# Side-chain substitutions in a minibinder for peptidyl-prolyl cis-trans isomerase C

The target is peptidyl-prolyl cis-trans isomerase C from *Pseudomonas alcaligenes*.

Target sequence: MPKAMARHILVKTEAEAAALKKRIAAGEAFDVLAKKYSTCPSGKKGGDLGEVRPGQMVRAVDQVIFKKPLREVHGPVKTQFGYHLIQVFYRE

Starting binder sequence: DSLENRVFQALMKAVLDLMKEIRKQLKGPPSDAEVEKFKGELKNLVDRFKKENKKDYEKLSKKDLKLLEKDTKVAKKQFVYFLESLQQ

This is the structural model for those sequences.
């Protein structure tokens, strides 16, 4: 019963994702930027993905959520939807 | 695996358990009054968690305590987004 608590921002280009990552590192709020710029419906919820289980997301995003260090912002991660920034708070 | 991260993961587990209990008890979208009640429940959960884990909090460096407090604030914001999602 593995699951995770995570959020993401989805944008069209790698340059957009990289710029947002730098702005987050400089102190801008991830959830505010998700509301402004994310092309995913979750953007209106600050990028919240709710409960995520292995296999629910496309492979590249799934790998970050279940394999990469917690609490750091990861990305840009390329998928067929564009480029993601991903942050995972908890997984079991 | 730092003490700070272990404390944060324990707190996140408690927050996740609260979210599960809220989903179980709701029969439909919560009212604004219920949302405010649940925000209060989260505040009480965090306050109680700090009291129950006071020994671990006192062991943290200033840097690690700042990190823990920062990410606790993020968790509270994500909880508000969770409540808003239930209203839609």
């Amino acid at each position: 019963m593995p699951k995770a608590m995570a959020r993401h921002i989805l944008v069209k280009t790698e340059a957009e994702a990289a710029a947002l990552k730098k702005r987050i590192a400089a102190g801008e709020a991830f959830d505010v930027l998700a509301k402004k710029y994310s092309t995913c419906p979750s953007g209106k919820k600050g990028g919240d993905l709710g409960e995520v289980r292995p296999g629910q997301m496309v492979r590249a995003v799934d790998q970050v959520i279940f394999k990469k260090p917690l609490r750091e912002v990861h990305g840009p991660v390329k998928t067929q939807f564009g480029y993601h920034l991903i942050q995972v708070f908890y997984r079991e | 695996d730092s003490l700070e991260n272990r404390v944060f993961q324990a707190l996140m587990k408690a927050v996740l358990d609260l979210m599960k209990e809220i989903r179980k008890q709701l029969k439909g979208p919560p009212s604004d009054a219920e949302v405010e009640k649940f925000k209060g429940e989260l505040k009480n959960l965090v306050d109680r968690f700090k009291k129950e884990n006071k020994k671990d909090y006192e062991k943290l460096s200033k840097k690690d305590l700042k990190l823990l407090e920062k990410d606790t604030k993020v968790a509270k914001k994500q909880f508000v987004y969770f409540l808003e999602s239930l209203q839609q």

All structures and binding effects described here were computed rather than measured.

## Helix 1 and the target's Phe89 and Tyr90

Round 1 evaluated K13R with L68K, which greatly hurt predicted binding. The binder's Lys13 had packed against the target's Tyr90; arginine kept that contact, added a hydrogen bond to it and formed a salt bridge with the target's Glu92. However, Lys68 brought a positive charge near the target's Arg71, which lost its hydrogen bond to the binder's Asn5. Repulsion may have outweighed the gains, although neither substitution was tested alone.

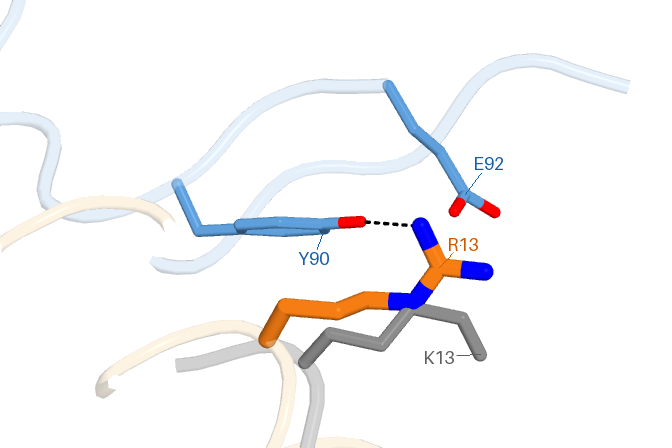
K13R beside the target's Tyr90 and Glu92, with the old side chain in gray, the new one in orange and target residues in blue. These views use one predicted model apiece and draw its polar contacts as dashes; the text goes by what most predictions agree on, which may be fewer bonds.

Relative to the baseline, still the starting design, K13V with L67W weakened the modelled interaction in round 2. Val13 still lay against the target's Tyr90, and Trp67, like the leucine before it, against the target's Arg71. The contacts did not explain the decline.

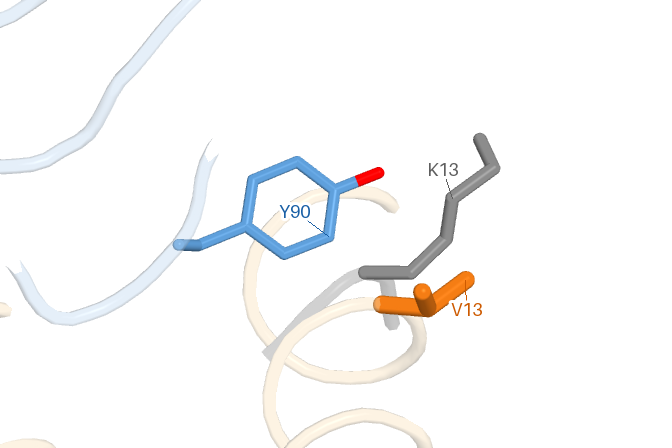
K13V beside the target's Tyr90.

Variant Q9A, in round 3, showed a loss in predicted affinity. The binder's Gln9 had packed against the target's Leu70 and Tyr90 and hydrogen-bonded to the backbone of Phe89. Alanine, short and lacking an amide, only grazed Tyr90, which probably accounted for the loss.

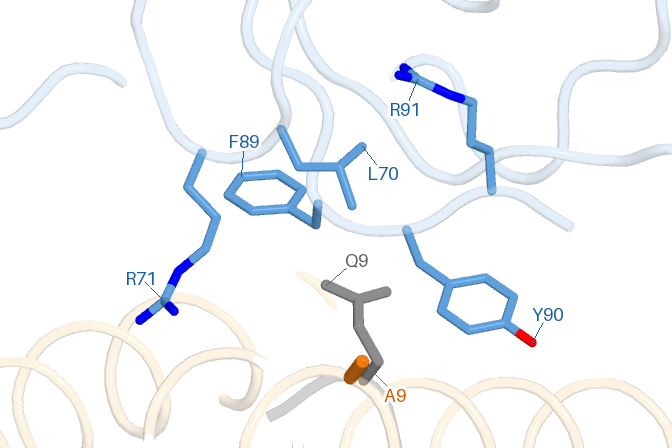
Q9A with the target's Leu70, Arg71, Phe89, Tyr90 and Arg91.

Round 4 evaluated F8Q with M12E, which sharply reduced predicted binding. The binder's Phe8 had rested on the target's Arg71 and Phe89, and its Met12 on the target's Met5 and Tyr90. The variant could not be placed reliably on the target. Polar side chains presumably suited this largely hydrophobic patch poorly, but their separate effects were unresolved.

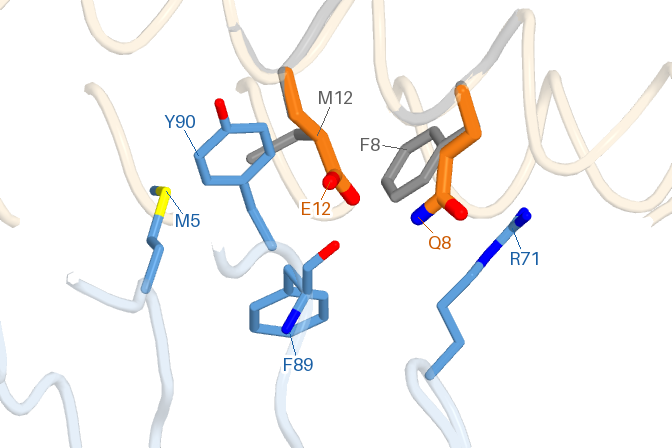
F8Q and M12E laid onto the earlier design's pose, with the target's Met5, Arg71, Phe89 and Tyr90.

Compared with the baseline, K13M made the modelled interaction weaker in round 5. Methionine resembles lysine in length and flexibility, and it still packed on the target's Tyr90. The charge was gone, but no lost contact accounted for the result.

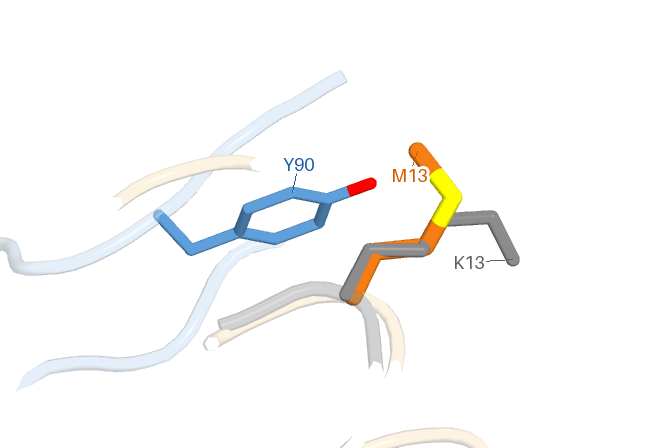
K13M beside the target's Tyr90.

The round 6 variant, F8E with Q88Y, showed a large loss in computed affinity. Again no dependable binding pose emerged. The binder's Gln88 had made no stable contact with the target, so removing the Phe8 ring from the target's Arg71 and Phe89 was the likelier cause.

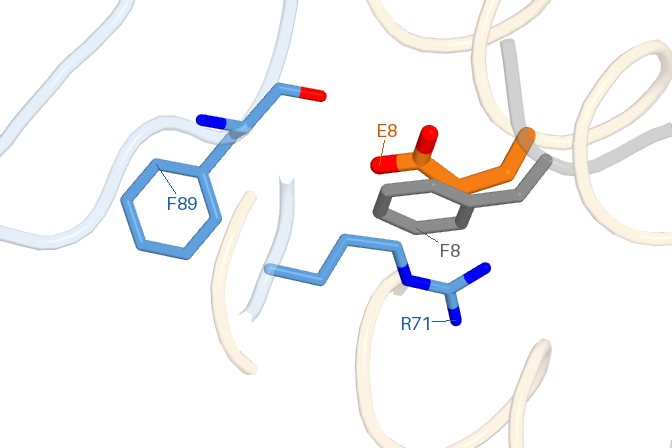
F8E with the target's Arg71 and Phe89.

Round 7 evaluated F8M alone, which badly hurt predicted binding. Methionine retained the contact with the target's Arg71 but not with Phe89, and the binder's Gln9 lost its hydrogen bond to that residue's backbone. Together with the earlier Phe8 variants, this suggested that hydrophobicity was insufficient and the broad, rigid ring mattered.

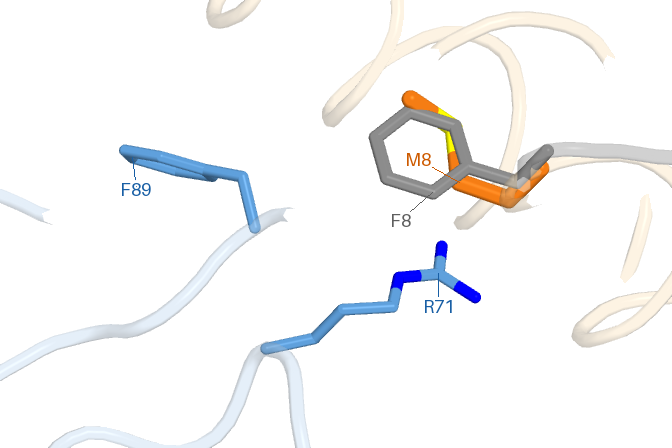
F8M with the target's Arg71 and Phe89.

## Binder positions 67 and 13

Against the baseline, L67V left the modelled interaction about as strong in round 8. Leucine, on helix 3, had packed against the target's Arg71, whereas the shorter valine hardly reached it. That contact apparently contributed little.

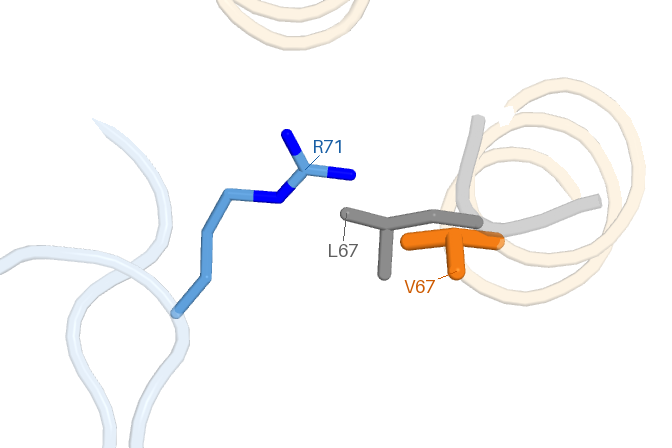
L67V beside the target's Arg71.

Variant K13W, in round 9, showed a large loss in predicted affinity. Tryptophan packed on the target's Tyr90 as lysine had, so the contacts gave no clear reason. Offering one aromatic ring to another was not enough to improve the design.

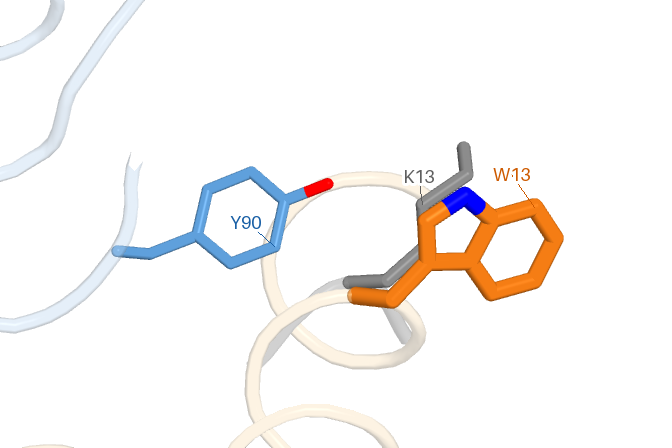
K13W beside the target's Tyr90.

Round 10 evaluated K13V alone, which hurt predicted binding. Contact with the target's Tyr90 again persisted, leaving the cause unclear. This substitution could thus have explained the decline in round 2 without any penalty from L67W.

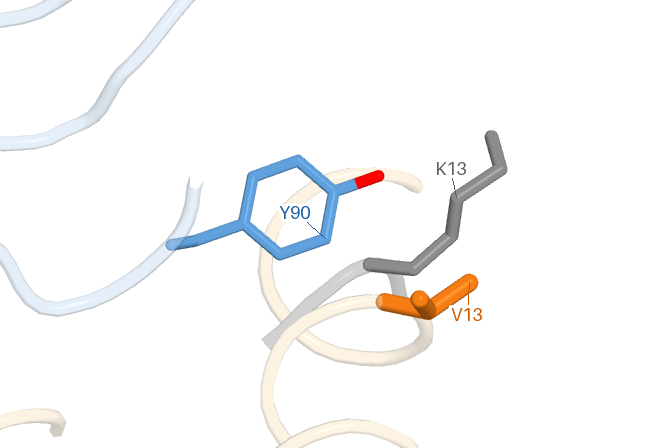
K13V next to the target's Tyr90.

## Charges around the target's Glu51, Lys45 and Arg71

Relative to the baseline, M19R with S85D strengthened the modelled interaction in round 11. On helix 1, Met19 had packed against the target's Met5; arginine formed a salt bridge with the target's Glu51, as the binder's Arg23 now also did. On helix 3, Ser85 had only brushed the target's Lys45, whereas aspartate paired with its charge. Complementary charges at two separate sites probably supplied the gain, though the share of each was unknown. Both substitutions entered the baseline.

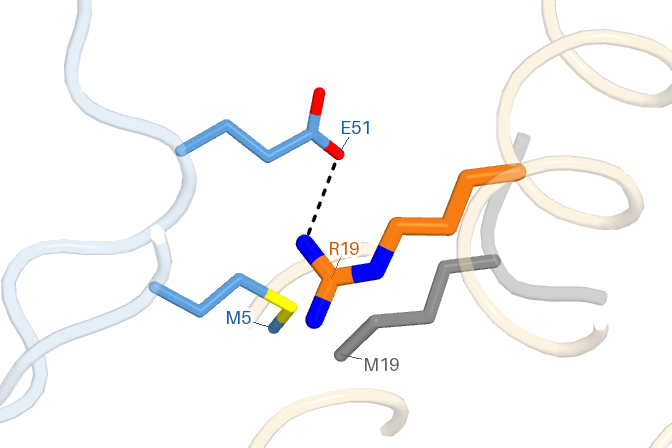
M19R with the target's Met5 and Glu51.

Variant L67R, in round 12, showed essentially no change in predicted affinity. Leucine now scarcely met the target's Arg71; arginine packed against it but brought a like charge close. These effects may have cancelled, or the position may simply have mattered little, as round 8 suggested. Leucine was retained.

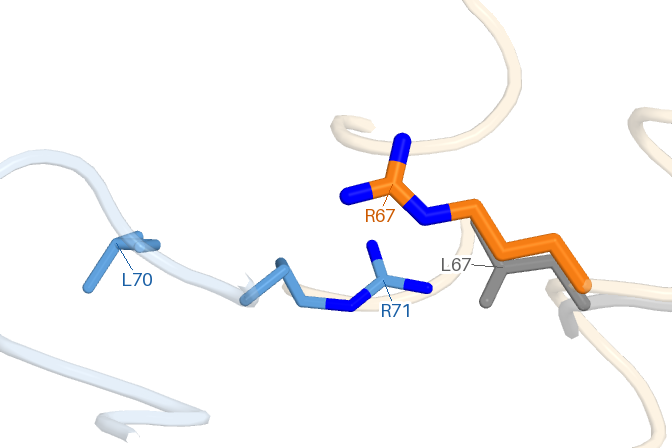
L67R with the target's Leu70 and Arg71.

Round 13 evaluated E4N with D85Q, which hurt predicted binding. The binder's Glu4 and Asp85 had formed salt bridges with the target's Arg71 and Lys45, respectively. The neutral amides kept only a hydrogen bond to Arg71 and packing on Lys45, and the binder's Arg19 also lost its bridge to the target's Glu51. Charge pairing therefore seemed valuable, although neither substitution could be blamed individually.

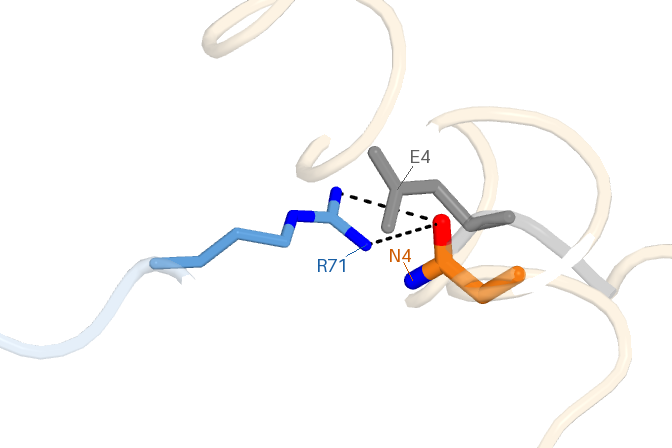
E4N beside the target's Arg71.

## Helix 3 and the neighbouring Gln9

Compared with the baseline, D71W weakened the modelled interaction in round 14. The binder's Asp71 had packed against the target's Arg71 and Phe89 and formed a salt bridge with the arginine. Tryptophan kept the packing and reached the target's Gln87, but forfeited the bridge, while the binder's Val74 lost contact with the target's Arg7. Extra surface apparently could not repay these losses.

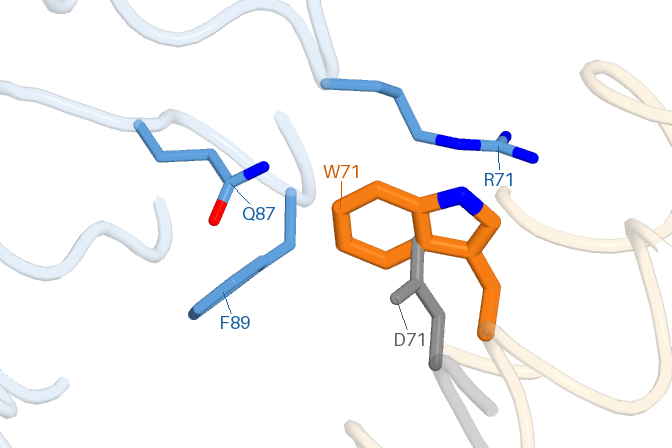
D71W with the target's Arg71, Gln87 and Phe89.

Variant Y81W, in round 15, showed a gain in predicted affinity. In the baseline, the binder's Tyr81 had packed against the target's Lys45 and Asp48; tryptophan covered these and Gly46 as well. Glycine has no side chain and leaves its backbone accessible, so the larger flat ring plausibly fitted this loop more fully. Y81W joined the baseline.

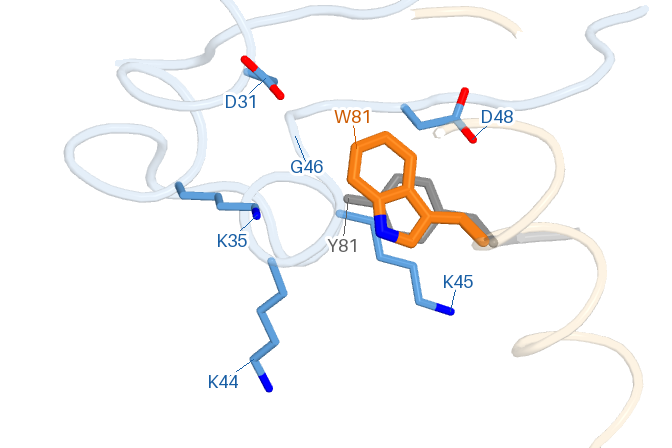
Y81W with the target's Asp31, Lys35, Lys44, Lys45, Gly46 and Asp48.

Round 16 evaluated Q9V, which hurt predicted binding. Valine packed on the target's Tyr90 but lost glutamine's contact with Leu70 and its hydrogen bond to the Phe89 backbone. As with alanine, the result suggested that this helix 1 position needed both reach and a polar tip.

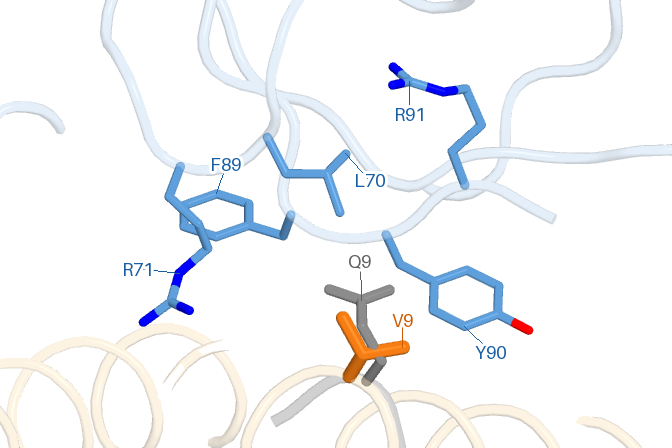
Q9V with the target's Leu70, Arg71, Phe89, Tyr90 and Arg91.

Relative to the baseline, D71Y made the modelled interaction weaker in round 17. Tyrosine kept the packing on the target's Arg71 and Phe89 and hydrogen-bonded to Gln87. Like tryptophan, however, it gave up the salt bridge and cost the binder's Val74 its contact with the target's Arg7. The binder's Asn5 also lost its hydrogen bond to the target's Arg71. A small acid seemed to suit this site better than either ring.

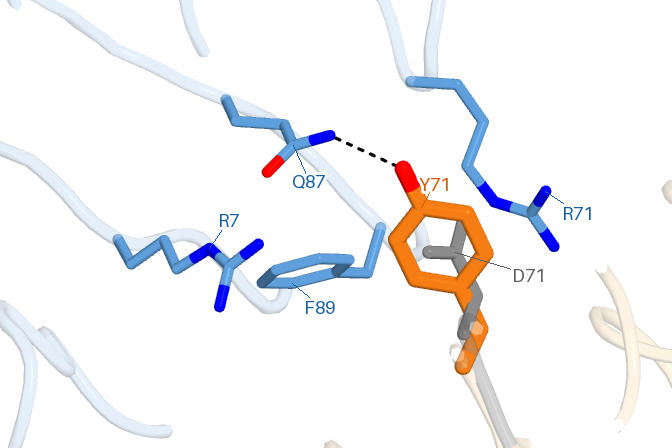
D71Y with the target's Arg7, Arg71, Gln87 and Phe89.

The round 18 variant, W81R with D85K, showed a loss in computed affinity. Arg81 packed on the target's Lys45 and Asp48 and hydrogen-bonded to the Lys45 backbone, but left Gly46 and approached the like-charged Lys35. The binder's Lys85 made no lasting contact, so the salt bridge to Lys45 vanished. Added positive charge probably suited this lysine-rich region poorly, though the two effects were not separated.

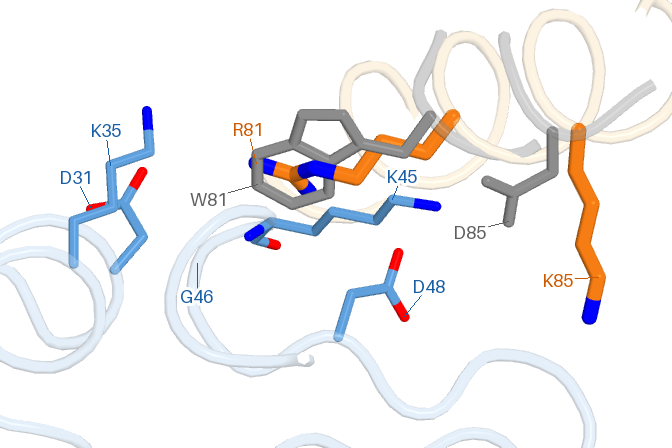
W81R and D85K with the target's Asp31, Lys35, Lys45, Gly46 and Asp48.

## What the target wants from a binder

The best design came from round 15 and carried M19R, Y81W and S85D. It had a confidently modelled interface and was predicted to bind far better than the starting design.

Final binder sequence: DSLENRVFQALMKAVLDLRKEIRKQLKGPPSDAEVEKFKGELKNLVDRFKKENKKDYEKLSKKDLKLLEKDTKVAKKQFVWFLEDLQQ

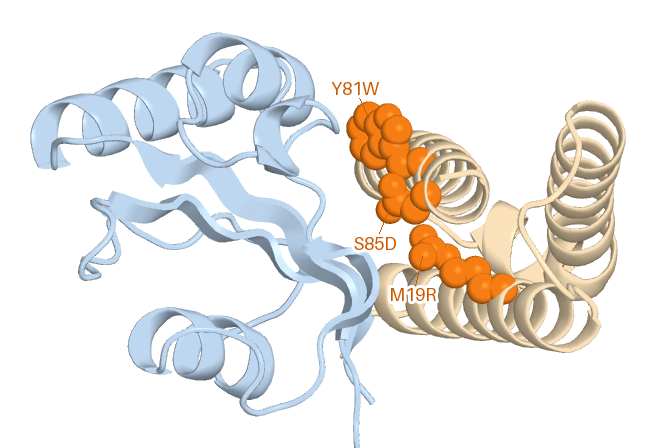
The final complex, with the target in pale blue, the binder in pale orange and side chains that differ from the start as orange spheres.

On helix 1, the predictions favor phenylalanine at position 8 against the target's Arg71 and Phe89, and glutamine at 9 to reach the Phe89 backbone. Met12 and Leu16 provided hydrophobic cover for the target's Met5 and Tyr90, though neither was varied alone. Lysine was preferred at 13, for reasons the contacts did not reveal. On helix 3, the predictions favor a broad aromatic ring at 81, with tryptophan the best tried against the target's Lys45, Gly46 and Asp48. Position 67 tolerated both valine and arginine.

Around these contacts, the predictions favor complementary charges: acids at binder positions 4 and 71 for the target's Arg71, arginines at 19 and 23 for its Glu51, and aspartate at 85 for its Lys45. Among these, only position 71 was varied alone. The predictions argue against removing the Phe8 ring, shortening Gln9, putting hydrophobic residues at 13 or trading Asp71 for aromatic bulk. Less firmly, because the evidence came from paired substitutions, they discourage positive charge at binder positions 68, 81 and 85.